# Side-chain requirements of a nanobody against an SRPBCC family protein

A tryptophan on a β-strand is the landmark of the binding site on this target, an SRPBCC family protein from Actinomycetota. The site also takes in hydrophobic strand and helix residues, along with several charged side chains. The binder is a nanobody (VHH). All structures and outcomes here are computed predictions, and real binding may differ.

Target sequence: MIIGTIEIDRPPAEVFAYLEELDRHSEWQGDLISSKIVSEGPVGVGTRATDTRKVPGGPREMTYEITEHDPPRKSSWQVLDGPVRGAGSVTVEPIGDGARSRVGVEFDLKGHGLGRLIAPFARRQAAREVPKAQAKLKEILERRAEGGSGERGGVSSPP

Starting nanobody: DVQLVESGGGLVQAGGSLRLSCAASGFTFSDYAMYWGRQAPGKGREWVSGIIPSGDDTAYASSVKGRFTISRDNAKNTLYLQMNNLKPEDTALYYCVKVTIIFVSPPGGVFLDEYWGQGTQVTVSS

Predicted structure:
């Protein structure tokens, strides 16, 4: 189930490369303090990362594992701990001539025991929070590419 | 300040019944999922039964399903646990728990921030 989509005026390879920089996720995820890769090897299937997040009651850790990795198109993951251990994926699709991207995020939030009761509320919260994070991601990628002043160049309408 | 005060525990023979109550204050009770937890002697804490804010859906640990019924009265800020057909293994300190759901994205996980009451003792004799 796709929770959110956004169009980013950058090519898929550039968008996906930024998303692969797990230690930079705190730049666009406001509650994330740090993300640390805890597995060996390059980012890909089997990569595990532990996020430290600022939550009520003090910082908490959550570990996930990458389960699909198909640059520049798709990455999927599975949360390994917590009462709702969801799976998710991000897709990056080319738009138009491939100069732009459509980024989609999908979650499958499954719970066990008490987690079953809270999963529907977590899905609703995800639908509210994911667009906010996607908007920040778009801002960062489009601002960095423009160098603060430029654009891709050329005028489309000289008259 | 959040306060959760459990009551209704006691000594009961196997096969008997008890009804636990939890009086909640210091927060908007109807906004929060609630659950009953318990801790048996020599064991860790475990969840028993949970209920969503509206009261319209519930969940039970497999060991109590069919015997225990959770309910809430949002007008009275009270959580209940009806315990029927009690067994010696149900002997525990029972806690009322307030749940705050924290979604994290990505990777799409959830933390529970839990506030536990003081507990009420349930002892089931054989």
């Amino acid at each position: 189930m796709i929770i959110g989509t956004i169009e980013i005026d950058r090519p898929p390879a550039e968008v996906f490369a930024y998303l692969e920089e797990l230690d930079r996720h705190s730049e666009w995820q406001g509650d994330l303090i740090s993300s640390k890769i805890v597995s060996e090897g390059p980012v890909g299937v089997g990569t595990r990362a532990t996020d430290t997040r600022k939550v009520p009651g003090g910082p908490r850790e959550m570990t996930y594992e990458i389960t699909e990795h198909d640059p520049p198109r798709k990455s999927s993951w599975q949360v390994l701990d917590g009462p709702v251990r969801g799976a998710g994926s991000v897709t990056v699709e080319p738009i138009g001539d491939g100069a732009r991207s459509r980024v989609g995020v999908e979650f499958d939030l499954k719970g066990h025991g008490l987690g079953r009761l809270i999963a529907p509320f977590a899905r609703r919260q995800a639908a509210r929070e994911v667009p906010k994070a996607q908007a920040k991601l778009k801002e960062i990628l489009e601002r960095r590419a423009e160098g603060g002043s430029g654009e891709r160049g050329g005028v489309s309408s000289p008259p | 300040d959040v306060q959760l005060v459990e009551s209704g525990g006691g000594l009961v023979q196997a096969g008997g019944s008890l009804r636990l109550s939890c009086a909640a204050s210091g927060f908007t009770f109807s906004d929060y999922a609630m659950y009953w937890g318990r801790q048996a002697p020599g064991k860790g804490r475990e969840w028993v039964s949970g209920i969503i804010p509206s009261g319209d859906d519930t969940a039970y640990a497999s060991s109590v399903k069919g015997r225990f019924t959770i309910s809430r009265d949002n007008a009275k800020n009270t959580l209940y646990l009806q315990m029927n057909n009690l067994k010696p293994e149900d002997t525990a300190l029972y806690y009322c728990v307030k749940v705050t759901i924290i979604f994290v994205s990505p990777p799409g996980g959830v933390f529970l921030d839990e506030y536990w009451g003081q507990g009420t003792q349930v002892t089931v004799s054989s």

Numbering is sequential along each chain and follows no antibody scheme. In the starting model, the nanobody's CDR1, CDR2 and framework W47 meet the helical stretch around target L114 and L117, while CDR3 extends across the strands to target W77. This design is the first lead, and each mutant is built from and compared with the current lead.

## 1. P107W/V110W

Upon P107W/V110W, the complex is predicted to form less readily. In the lead, CDR3 P107 rests against target M62 and Y64 and makes a backbone hydrogen bond to target W77, while binder V110 touches target V84. The mutant cannot be placed reliably. Two indole rings may be too bulky here, although neither is tested alone.

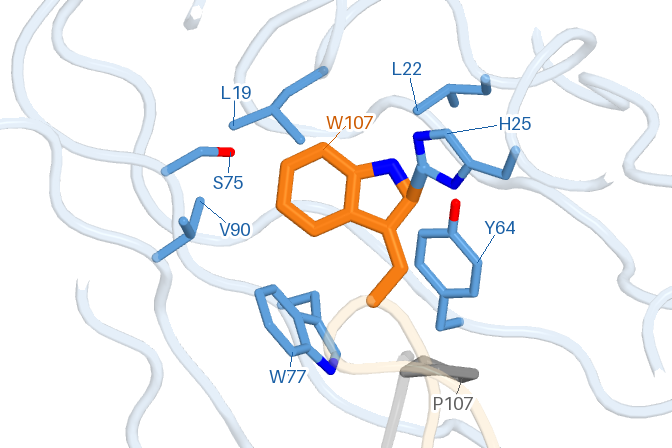
P107W near target Y64, S75 and W77, with the old side chain gray, the new one orange and target residues blue. Only one of the repeated predictions is pictured each time, with dashes for its possible hydrogen bonds; some don't hold up in repeat predictions, and the text doesn't count them.

## 2. L112F

Against the target, L112F makes for a worse predicted binder. The CDR3 leucine lies against target P83 and I118, and its replacement leaves the binding mode uncertain. Both side chains are hydrophobic, so the larger, flatter ring may simply fit poorly.

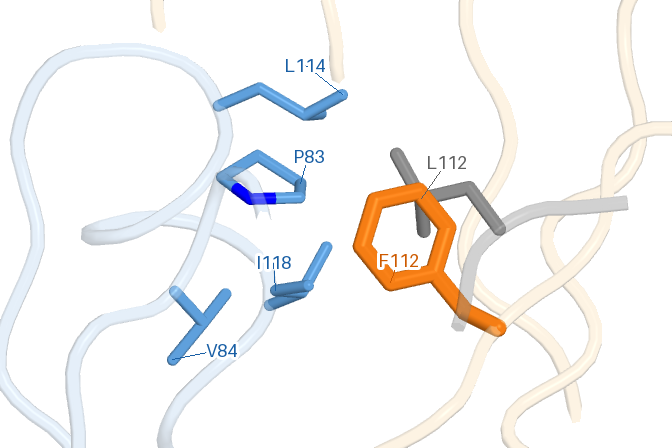
L112F beside target P83, V84, L114 and I118.

## 3. F111V

F111V is classed, by prediction, as affinity-reducing. CDR3 F111 spans target V55, R60, E61 and M62. No dependable complex emerges with valine, which is probably too short to cover that surface.

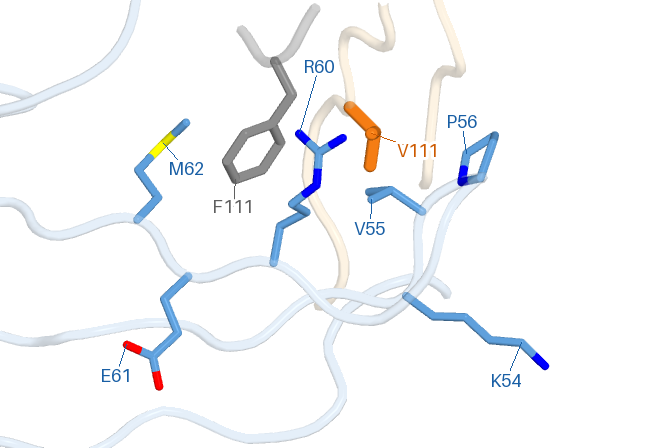
F111V laid onto the earlier design's pose, with target V55, R60, E61 and M62.

## 4. V110M

The expectation is that V110M weakens binding. The compact CDR3 valine contacts target V84, whereas the methionine's contacts cannot be assigned with confidence. A longer, more flexible chain may be harder to accommodate.

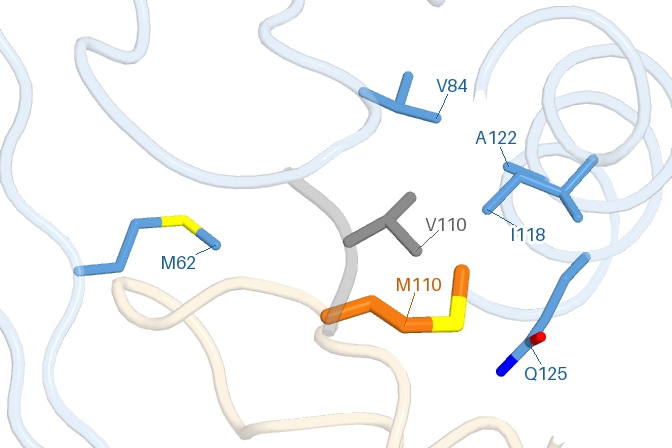
V110M laid onto the earlier design's pose, with target M62, V84, I118 and A122.

## 5. G50A/A59V

With G50A/A59V, the modelled complex forms less readily. In CDR2, G50 only grazes target L114 and L117, and A59 sits against target L117. Both mutations add bulk near the helix and might crowd it, but the mutant's placement is too uncertain to show this.

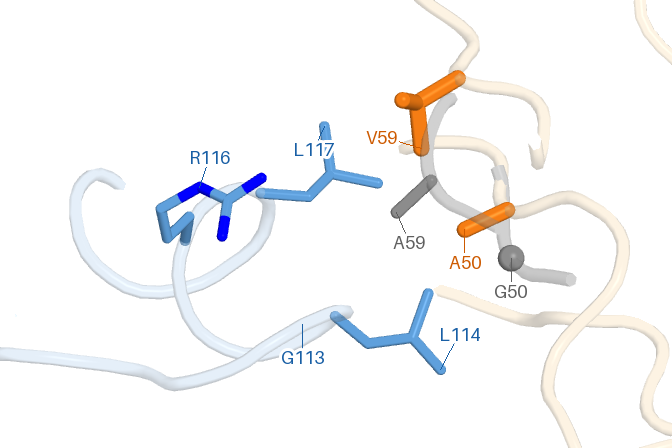
G50A/A59V beside target G113, L114, R116 and L117.

## 6. S105P/L112N

S105P/L112N is predicted to give a poorer binder. CDR3 S105 lightly brushes target Q29, R53 and F107, while binder L112 meets target P83 and I118. Proline restricts the backbone, and asparagine brings a polar amide to a nonpolar patch. Either could be responsible, and there is no trustworthy model of the mutant complex.

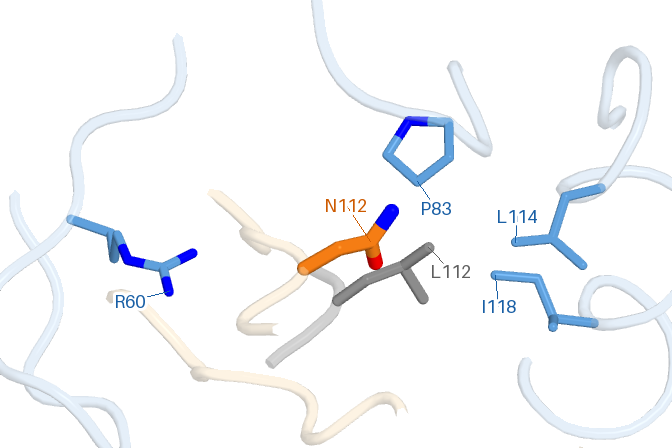
L112N laid onto the earlier design's pose, with target R60, P83, L114 and I118.

## 7. I51G

The computed classification of I51G is affinity-reducing. CDR2 I51 has only marginal contact with target L117, and the mutant has no well-defined placement, so contacts do not explain the result. The isoleucine may instead support the shape of CDR2.

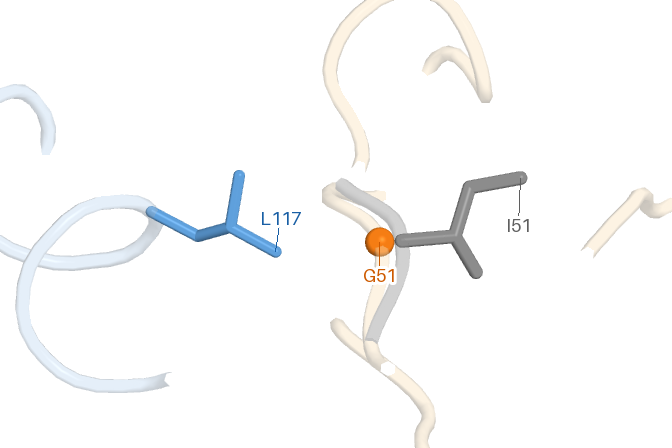
I51G laid onto the earlier design's pose, with target L117.

## 8. Y35D

Y35D is expected to weaken binding. The CDR1 tyrosine leans on target L114, and the aspartate mutant finds no convincing orientation on the target. A short, charged side chain is presumably a poor partner for a leucine surface. The starting design remains the current lead.

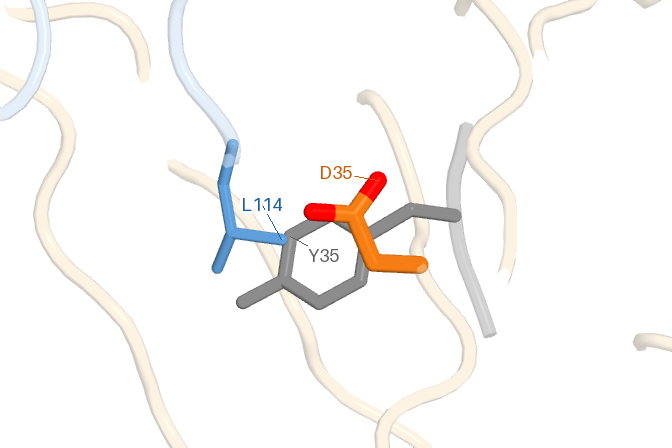
Y35D beside target L114.

## 9. Y35F

Upon Y35F, the complex is predicted to form far more readily. Where tyrosine contacts target L114, phenylalanine reaches target L114, L117 and I118. In CDR3, V104 also gains a contact with target L109. The mutation removes only a hydroxyl group, which suggests that this helical face suits the ring but, as with aspartate, disfavors a polar group. Y35F is carried forward as the current lead.

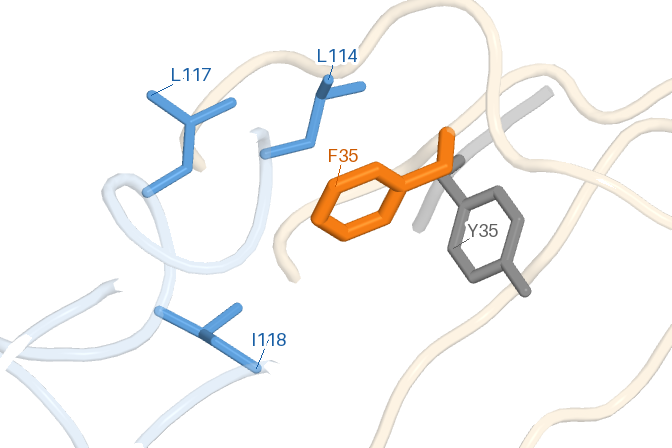
Y35F beside target L114, L117 and I118.

## 10. G108F

G108F makes for a far worse binder in the prediction. This CDR3 position keeps its backbone hydrogen bond with target G86, and the new ring contacts target W77. The rest of the loop rearranges, however: binder F103 loses target D31, and binder V104 loses target L109 and A122, while binder I101, I102 and F103 pick up target I118, V55 and Q125, respectively. Making room for the ring may cost more than the new contacts return.

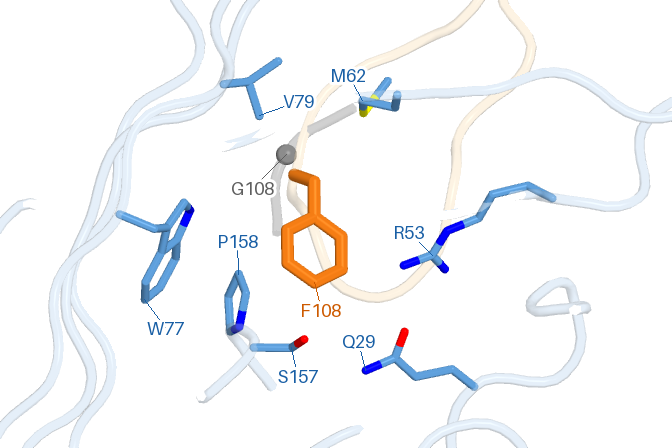
G108F among target Q29, R53, M62, W77 and V79.

## 11. V110L/F111V

V110L/F111V is computed to be strongly affinity-reducing. Binder L110 touches the same target residues as the valine, V84 and A122. Binder V111, in contrast, keeps only target V55, giving up target R53, R60 and M62. The nanobody shifts, its L112 losing a backbone hydrogen bond to target R60 and its F103 leaving target D31, although its I101 reaches target Q125. Since F111V is unfavorable alone in the starting design, the missing ring probably contributes.

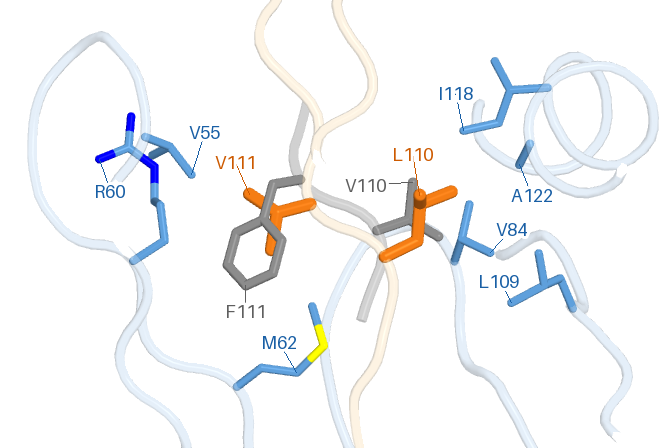
V110L/F111V with target V55, R60, M62, V84 and A122.

## 12. A59L/F111Q

A59L/F111Q is expected to weaken binding greatly. Binder L59 adds target L114 to its contact with target L117, but neighboring binder D57 and T58 lose their salt bridge and backbone hydrogen bond to target R116. In CDR3, Q111 merely skims the patch around target R60 and M62. Both regions appear disturbed, so the loss cannot be assigned to one mutation.

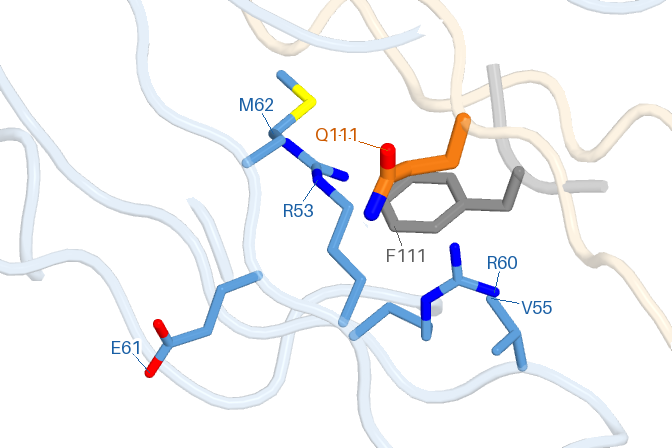
F111Q beside target R53, V55, R60, E61 and M62.

## 13. F35W/F111L

With F35W/F111L, the modelled complex forms far less readily. Binder W35 retains target L114 and I118 but loses target L117. Binder L111 retains target R53 and M62 but loses target V55 and R60. Both replacements are hydrophobic, which suggests that shape matters at one or both positions. The Y35F design remains the current lead.

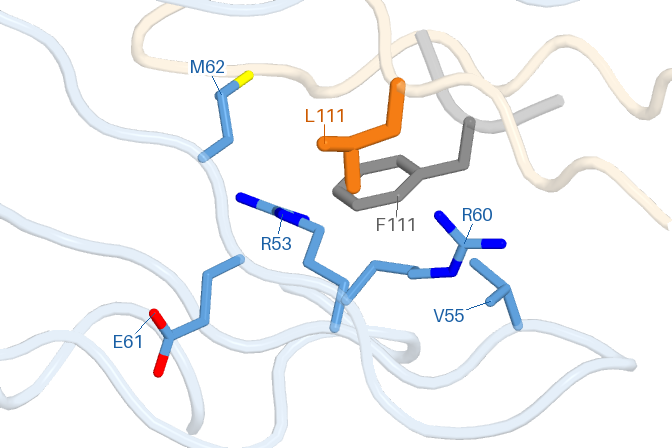
F111L beside target R53, V55, R60, E61 and M62.

## 14. A33F/G108E

Against the target, A33F/G108E makes for a better predicted binder. CDR1 A33 scarcely reaches target I118, whereas F33 lies against target I118 and F121. In CDR3, E108 preserves the backbone hydrogen bond with target G86, contacts target M62 and forms a salt bridge with target R53, although it also sits against the like-charged target D51.

Elsewhere, binder I52 gains target F121 and binder F35 loses target L117, among other exchanges. Fuller coverage of the helix may help, as may a flexible side chain at binder position 108 that, unlike phenylalanine, can pair its charge with the arginine. Neither mutation is isolated, and both are carried forward in the current lead.

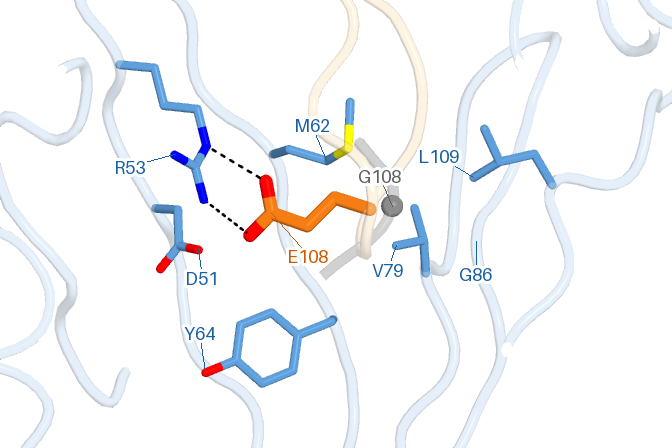
G108E among target D51, R53, M62, V79 and G86.

## 15. P106L

P106L is classed, by prediction, as affinity-enhancing. In the lead, CDR3 P106 contacts target F107, A126 and E129. Leucine nestles against target W77 and F107, and its backbone hydrogen-bonds to target Q29 and R53. Adjacent binder S105 gains backbone hydrogen bonds to target D31 and R53.

Replacing proline frees a backbone amide and relaxes the loop's geometry, which plausibly permits this network. The gains appear to outweigh binder F111's lost contacts with target R53 and E61, and binder L112's lost hydrogen bond to target R60. P106L is retained.

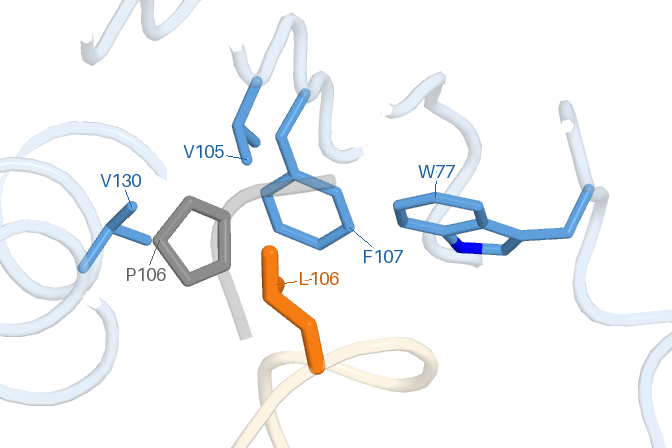
P106L, with the old binder laid onto the new pose, beside target W77, V105, F107 and V130.

## The resulting design and what the target favors

The best design overall is A33F/Y35F/P106L/G108E. It is predicted to bind far better than the starting nanobody, and its interface is modelled with confidence.

Final nanobody: DVQLVESGGGLVQAGGSLRLSCAASGFTFSDYFMFWGRQAPGKGREWVSGIIPSGDDTAYASSVKGRFTISRDNAKNTLYLQMNNLKPEDTALYYCVKVTIIFVSLPEGVFLDEYWGQGTQVTVSS

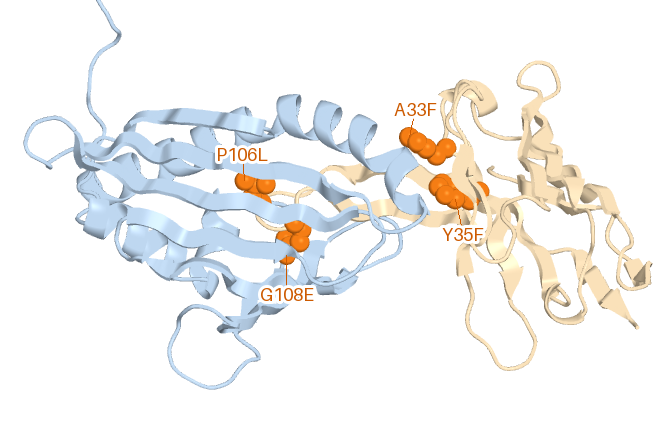
The whole final complex, with the target pale blue, the binder pale orange and the side chains of A33F/Y35F/P106L/G108E as orange spheres.

Against the helical face of target L114, L117, I118 and F121, the predictions favor nonpolar side chains. Phenylalanine at binder position 35 has the clearest support, and phenylalanine at 33 extends the coverage. At the edge of this face, binder D57 and T58 supply a salt bridge and a backbone hydrogen bond to target R116.

Around target W77, the predictions favor leucine at binder position 106, beside the retained P107, with the loop backbone able to bond to target Q29, D31 and R53. Glutamate at binder position 108 pairs with target R53, though its benefit is seen only together with A33F. Further along CDR3, the preferred residues are a compact valine at 110, a phenylalanine at 111 over target V55 and R60, and a leucine at 112 against target P83 and I118.

On the binder, the predictions disfavor a hydroxyl or a negative charge at 35, glycine at 51, phenylalanine at 108 or 112, methionine at 110 and loss of the ring at 111. Added bulk at 50 and 59 also looks unfavorable, although that evidence comes only from paired mutations.